User: The target is ferredoxin:thioredoxin reductase from the Parcubacteria group.

Target sequence: MIMAMTNDNEKIEEIIREYEEYAKKNGFSLNPNKKVAERIVKSLLEREKRFGQRYCPCRKITGNFEEDKKIICPCEFHRQEIKRNGHCLCELFVKA

Starting minibinder: PKEIFLDFIDKNTTYYSYPKIYLILKKEYGVSKKEYLELVAEYLKDSEFAVEMIKEKVLKLNN

Co-folded model of the target and the binder:
């Protein structure tokens, strides 16, 4: 539906603001490339629609929720990844 | 190479990005760029964004 795609765009922008605020509060940043950040958030929404949760697009969904709950964005590993690599695995969050 | 890839990816994505893992697997096991990207594409087949992003970054590497 055309309206559903329009609602998805509004939801993407809302989620970007949510993650941007989260990153700032926690001492890191959202990816400064807006197009990349929007694509990542779009991928998170696609995974939510398909699999029921905003699973990290760069990690495999196993079908075992005890394992898969660890990769719901922001995943269990994003702070370690930002510290070690300057960004989380999918690059949504980057070092400030 | 598939078993090595899967074992490595499970244990190492908190330490290394996908392009860095390629470089390690190439050095340690002789995995080609093409072979690695095929393995990534199967591993993340439900995530078109991730497959495209990783492919782009790996293809830009000088090996």
């Amino acid at each position: 539906m055309i309206m559903a795609m329009t609602n998805d765009n509004e939801k993407i922008e809302e989620i970007i603001r949510e993650y941007e605020e989260y990153a700032k509060k926690n001492g890191f940043s959202l990816n400064p490339n807006k197009k990349v950040a929007e694509r990542i958030v779009k991928s998170l929404l696609e995974r939510e629609k398909r699999f029921g949760q905003r699973y990290c697009p760069c990690r495999k969904i196993t079908g075992n929720f005890e394992e898969d709950k660890k990769i719901i964005c922001p995943c269990e590993f994003h702070r370690q990844e930002i510290k070690r690599n300057g960004h989380c695995l999918c690059e949504l969050f980057v070092k400030a | 190479p598939k078993e090595i890839f899967l074992d490595f990816i499970d244990k190492n994505t908190t330490y290394y990005s996908y392009p860095k893992i390629y470089l390690i697997l190439k050095k340690e096991y002789g995995v080609s760029k093409k072979e690695y990207l095929e393995l990534v594409a199967e591993y993340l087949k439900d995530s078109e964004f991730a497959v495209e992003m990783i492919k782009e970054k790996v293809l830009k590497l000088n090996n």

Model: All structures and binding effects here are predicted from computer models, not measured.

User: Binder Thr13 hydrogen-bonds to target Arg59 and touches Leu89, while binder Tyr43 and Ala50 rest against target Lys60 and Cys58, respectively. What does Thr13→Ile/Tyr43→Ala/Ala50→Arg do to affinity?

Model: It sharply reduces predicted affinity, so the starting design remains the current lead. No reliable binding arrangement emerges. Arginine may fit poorly beside the target's positive Arg59 and Lys60, but any of the mutations could be responsible.

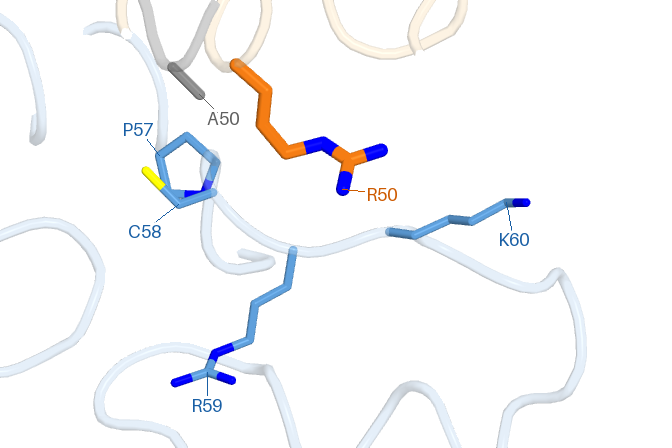
Ala50→Arg near target Pro57, Cys58, Arg59 and Lys60, with the old side chain gray, the new orange and target residues blue. The close-ups each come from a single predicted structure, whose polar contacts are dashed; a bond that most other predictions lack is treated as absent in the text.

User: Binder Thr14 contacts target Phe77 and Arg84; binder Glu52 and Lys57 form salt bridges with target Arg39 and Glu91. Would Thr14→Ile/Glu52→Lys/Lys57→Leu make a poorer binder?

Model: No, it is predicted to be about as good, and the lead stands. Ile14 keeps threonine's contacts, and binder Met53 gains target Cys90. Both salt bridges disappear, suggesting neither is essential.

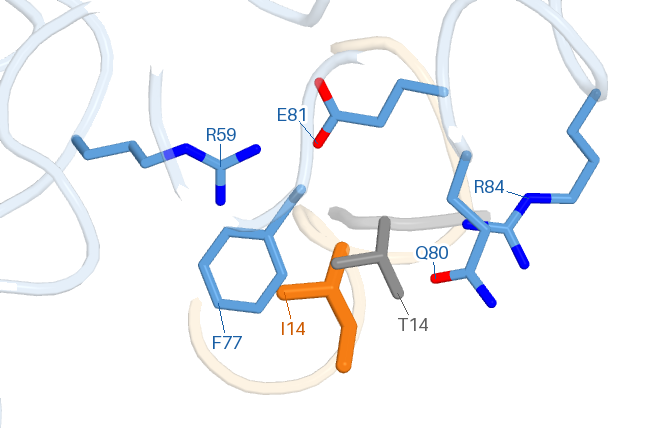
Thr14→Ile beside target Arg59, Phe77, Gln80, Glu81 and Arg84.

User: Does Tyr43→His/Glu52→Lys, changing the partners of target Lys60 and Arg39, make the association less stable?

Model: No, computed stability is about the same, leaving the lead in place. Histidine's ring still lies against target Lys60. Lys52 only grazes target Arg39, again suggesting that bridge contributes little.

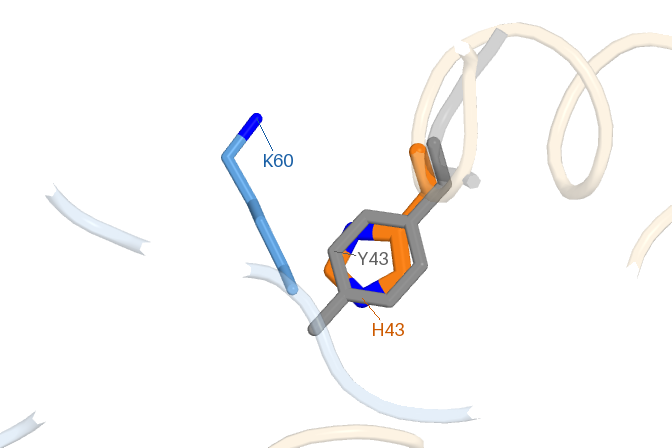
Tyr43→His beside target Lys60.

User: Binder Ser17 brushes target His87 and Leu89, and Tyr43 meets target Lys60. Would Ser17→Tyr/Tyr43→Asp leave binding unaffected?

Model: No, predicted binding drops, and the mutant is set aside. Its placement is uncertain. Tyrosine could crowd the space serine occupies, though this pair cannot separate the two effects.

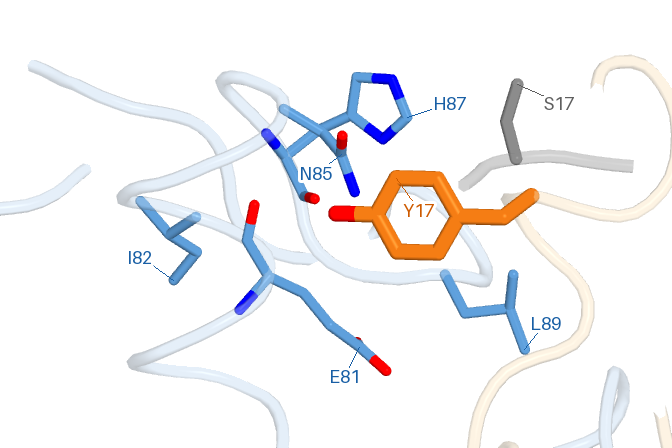
Ser17→Tyr, overlaid on the earlier pose, near target Glu81, Asn85, His87 and Leu89.

User: Is the effect of Tyr43→Phe/Ala50→Leu/Glu52→Gln, at the contacts with target Lys60, Cys58 and Arg39, positive, negative or null?

Model: Essentially null in the prediction, so the lead is unchanged. Phe43 retains target Lys60, Leu50 reaches target Pro57, Cys58 and Cys90, and Gln52 has no lasting partner. Leucine's extra packing may offset contacts lost here and elsewhere.

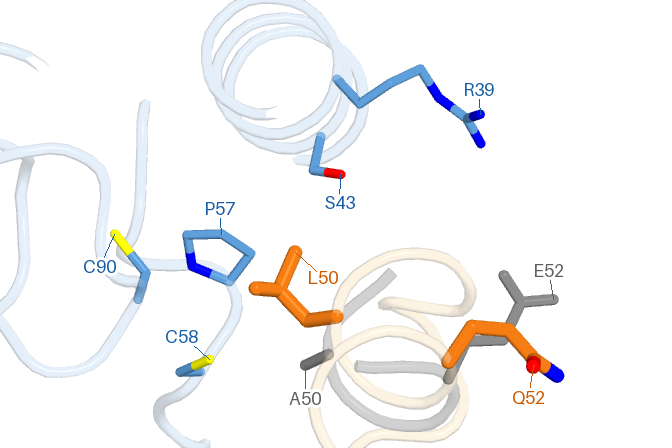
Ala50→Leu/Glu52→Gln near target Arg39, Ser43, Pro57, Cys58 and Cys90.

User: Binder Asp10 has no consistent contact, while Tyr43 leans on target Lys60. What does Asp10→Arg/Tyr43→Asp do to affinity?

Model: It greatly raises predicted affinity, and this becomes the current lead. Asp43 forms a salt bridge with target Lys60, and Arg10 lies against that lysine despite their like charges. The bridge plausibly helps, but Asp43 fared worse alongside Tyr17, so context matters.

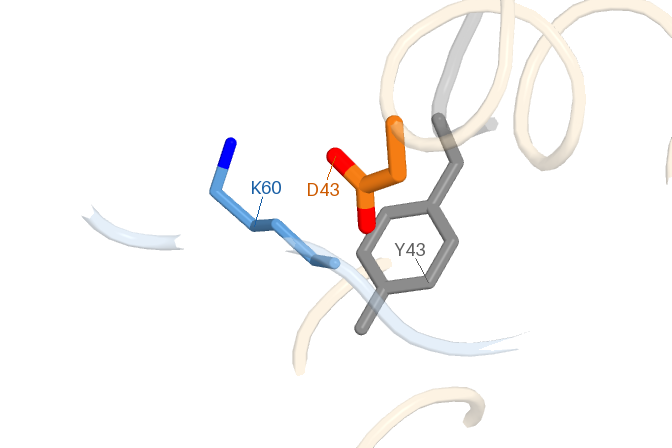
Tyr43→Asp beside target Lys60.

User: Binder Arg10 and Asp43 now flank target Lys60, and Tyr15 makes a backbone hydrogen bond with target Asn85. Would Arg10→Asp/Tyr15→Ile/Asp43→Tyr give a poorer binder?

Model: Yes, a far poorer one by prediction, and it is dropped. Asp10 loses contact, Tyr43 packs without a salt bridge, and Ile15 scarcely reaches target Arg84 and Asn85. Undoing the previous pair probably explains much of this.

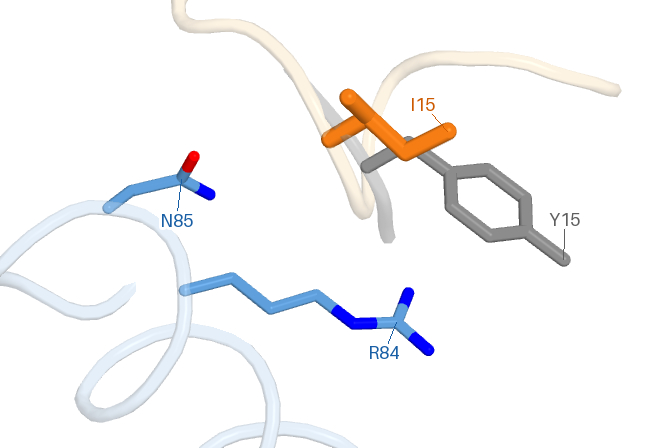
Tyr15→Ile near target Arg84 and Asn85.

User: Binder Thr13 contacts target Arg59 and Leu89, Tyr15 bonds to target Asn85, and Val51 has no steady partner. Does Thr13→Leu/Tyr15→Glu/Val51→Lys destabilize the association?

Model: No, the modelled association becomes more stable, making this the current lead. Leu13 nestles against target Arg59 and Leu89, Glu15 meets target Arg84, and Lys51 stays uninvolved. Binder Thr14 gains a hydrogen bond to target Arg59 and contact with Gln80. A closer fit of the first helix is a likely reason, though no mutation is isolated.

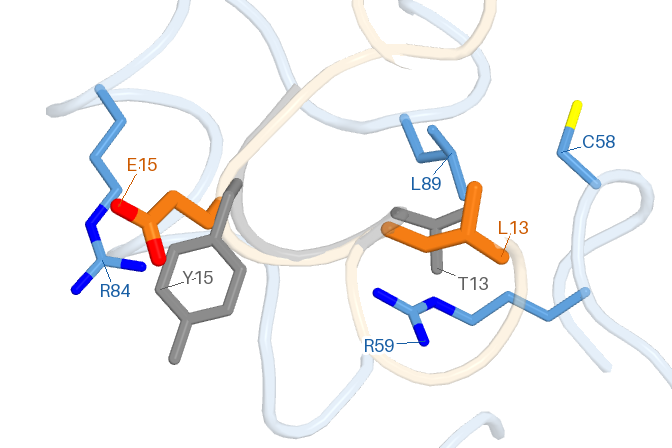
Thr13→Leu/Tyr15→Glu near target Cys58, Arg59, Arg84 and Leu89.

User: Binder Arg10 touches target Lys60, Ser17 skims target Asn85 and Leu89, and Lys57 pairs with target Glu91. Is it true that Arg10→Ala/Ser17→Ile/Lys57→Trp leaves binding unaffected?

Model: No, predicted binding falls steeply, and the lead holds. The models settle on no dependable arrangement. Since the Lys57 bridge seemed dispensable earlier, losing Arg10 or adding bulk at 17 or 57 may matter more.

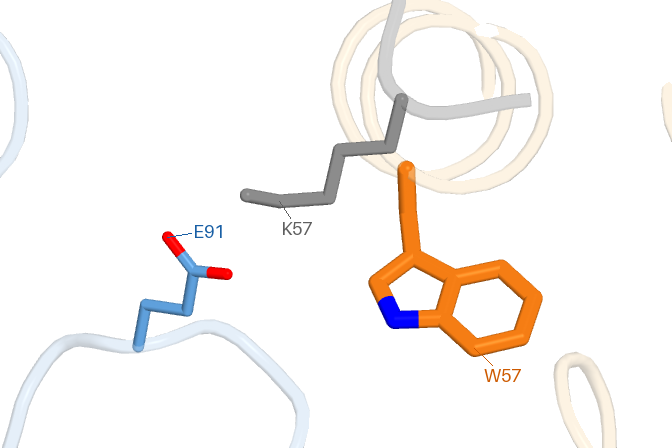
Lys57→Trp beside target Glu91.

User: Binder Leu13 sits on target Arg59 and Leu89, Ser17 is barely engaged, and Asp46 bridges to target Arg47 and touches Phe51. Is Leu13→Gln/Ser17→Phe/Asp46→Leu positive, negative or null?

Model: Strongly negative for computed affinity, so it is discarded. The binder shifts, Gln13 loses contact, and Phe17 and Leu46 only brush the target. Binder Thr14 also leaves target Phe77 and Gln80. Removing both a hydrophobic contact and a salt bridge may unseat the binder.

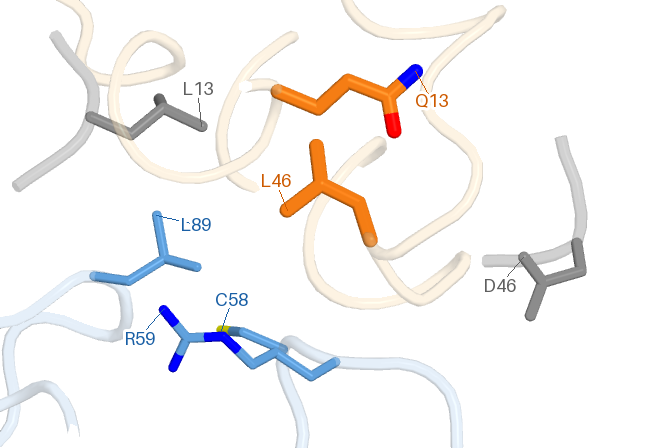
Asp46→Leu/Leu13→Gln near target Cys58, Arg59 and Leu89, with the old binder overlaid on the new pose.

User: Binder Glu15 touches target Arg84 and Asp43 pairs with target Lys60, while Tyr29 and Leu59 lack stable contacts. What does Glu15→Ile/Tyr29→Lys/Asp43→Tyr/Leu59→Glu do to affinity?

Model: It greatly reduces predicted affinity, and the lead stays. Ile15 makes a backbone hydrogen bond with target Arg84, while Lys29 and Glu59 remain unengaged. Tyr43 cannot keep the salt bridge, and binder Leu13 and Thr14 lose interactions with target Arg59. Both losses probably count.

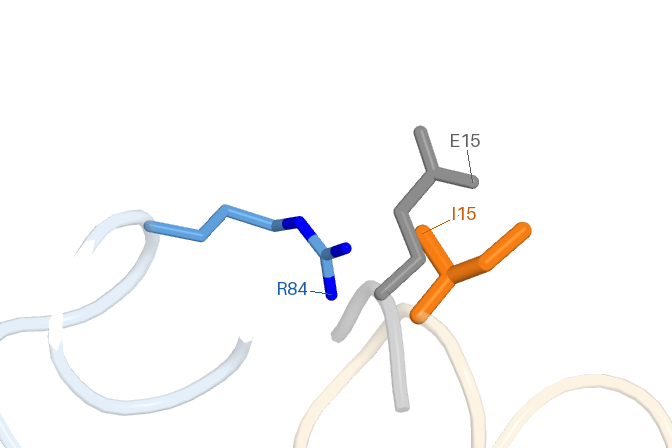
Glu15→Ile beside target Arg84.

User: Binder Leu13 contacts target Arg59 and Leu89; Tyr18 also touches that leucine and hydrogen-bonds to the backbone of target Cys58. Suppose Leu13→Phe/Tyr18→Met were present. Would the binder be poorer?

Model: Yes, much poorer in the models, so neither mutation is kept. Phe13 preserves leucine's contacts and Met18 still touches target Leu89, but methionine has no hydroxyl to bond with Cys58. Binder Thr14 also loses its bond to target Arg59. The missing hydrogen bonds are the likeliest cause.

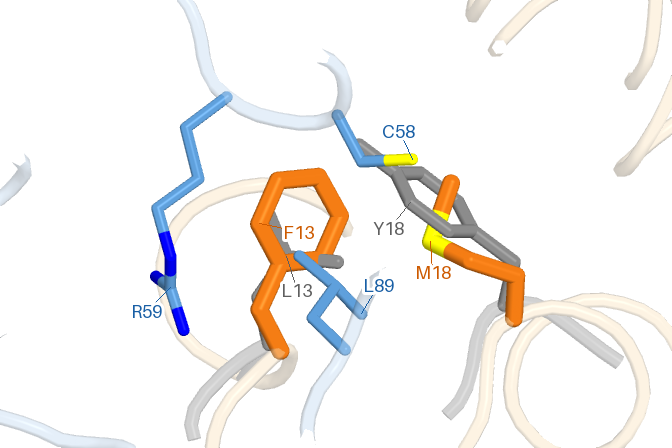
Leu13→Phe/Tyr18→Met near target Cys58, Arg59 and Leu89.

User: Binder Arg10 and Asp43 meet target Lys60, whereas Ile24 and Ser32 have no regular partners. Does Arg10→Glu/Ile24→Met/Ser32→Thr/Asp43→Leu make the association less stable?

Model: Yes, far less stable by prediction, and the lead is retained. Glu10 takes over the salt bridge to target Lys60, which Leu43 hardly reaches; Met24 and Thr32 make no steady contact. Binder Thr14 loses target Arg59 and Gln80. Apparently a bridge from position 10 cannot replace the previous arrangement.

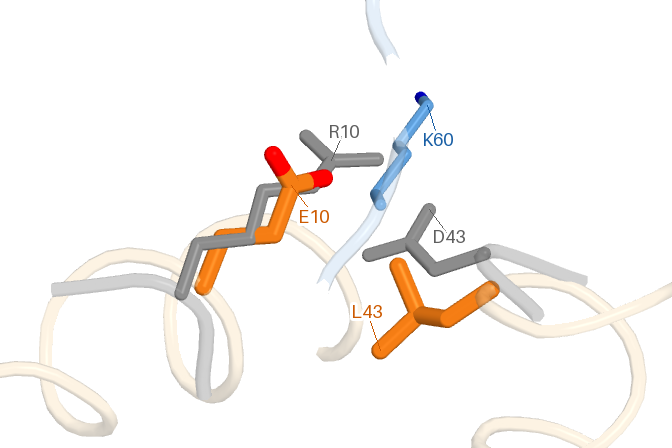
Arg10→Glu/Asp43→Leu beside target Lys60.

User: Binder Pro1, Leu6, Ile21 and Ser32 make no persistent target contacts. Would Pro1→Met/Leu6→Lys/Ile21→Thr/Ser32→Thr leave binding unaffected?

Model: No, predicted binding rises, and this mutant becomes the current lead. The new residues do not engage the target either, so contacts do not explain the gain.

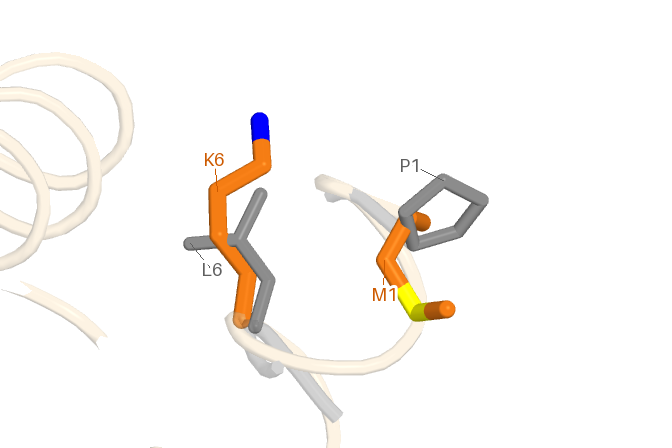
Pro1→Met/Leu6→Lys, with no target residue close enough to draw.

User: Binder Arg10 rests on target Lys60, and Met53 on target Cys90 and Glu91. Is the effect of Arg10→Phe/Met53→Leu positive, negative or null?

Model: Negative for predicted affinity, so the lead remains. Phe10 still touches target Lys60, but Leu53 keeps only Cys90, and binder Leu44 loses target Cys58. Methionine's longer reach may matter, as may arginine at 10, since removing its like charge brings no evident benefit.

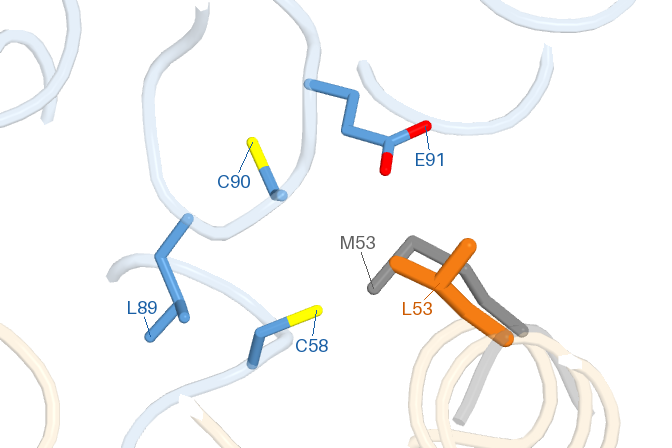
Met53→Leu near target Cys58, Leu89, Cys90 and Glu91.

User: Binder Arg10 and Asp43 contact target Lys60, and Glu15 now just grazes target Arg84 and Asn85. What does Arg10→Glu/Glu15→Ile/Asp43→Tyr do to affinity?

Model: It sharply reduces expected affinity, and the mutant is not kept. Ile15 lies against target Arg84, Glu10 finds no partner, and Tyr43 touches target Lys60 without a salt bridge. Dismantling the pairing around that lysine is again the probable cause.

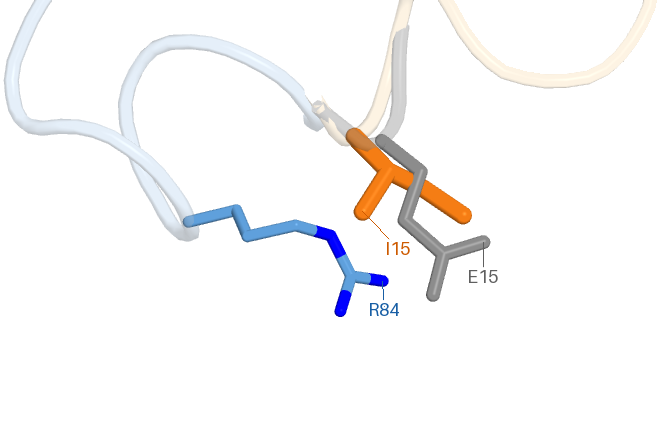
Glu15→Ile beside target Arg84.

User: Which design is best overall, and what does this target want?

Model: The best is the lead that adds Pro1→Met/Leu6→Lys/Ile21→Thr/Ser32→Thr to Asp10→Arg/Tyr43→Asp and Thr13→Leu/Tyr15→Glu/Val51→Lys. It is predicted to bind far better than the start, with a confidently modelled interface.

Its sequence: MKEIFKDFIRKNLTEYSYPKTYLILKKEYGVTKKEYLELVAEDLKDSEFAKEMIKEKVLKLNN

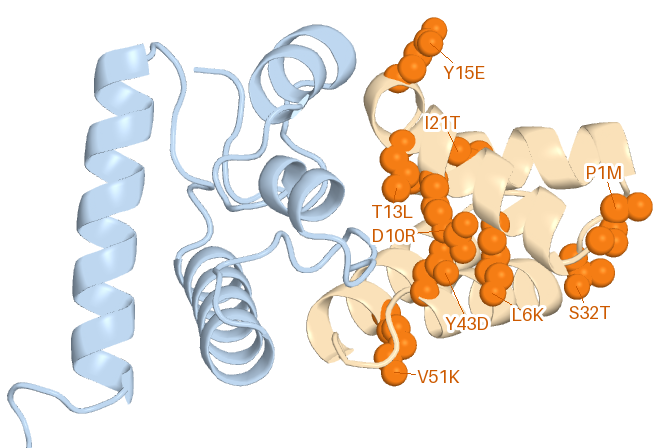
The final complex, target pale blue and binder pale orange, with side chains that differ from the start as orange spheres.

The predictions favor a binder built around the target's Pro57–Lys60 loop and Leu89–Glu91. At target Lys60, they favor acidic Asp43 together with Arg10. Target Arg59 and Leu89 suit hydrophobic Leu13, with polar Thr14 hydrogen-bonding to the arginine. Binder Tyr18 and Ser47 supply hydroxyls to the backbones of target Cys58 and Pro57.

Nonpolar binder Leu44, Phe49 and Ala50 cover target Cys58, with Phe49 extending to target Arg39, Ile40 and Ser43. Binder Met53 spans target Cys90 and Glu91, and acidic Asp46 pairs with target Arg47. The salt bridges from binder Glu52 and Lys57 appear more dispensable.

The predictions argue against breaking up the binder's Arg10 and Asp43 pair, losing Tyr18's hydroxyl or Asp46's charge, enlarging Ser17, or placing glutamine at 13 or arginine at 50. Every mutation came with others, so these preferences remain inferences.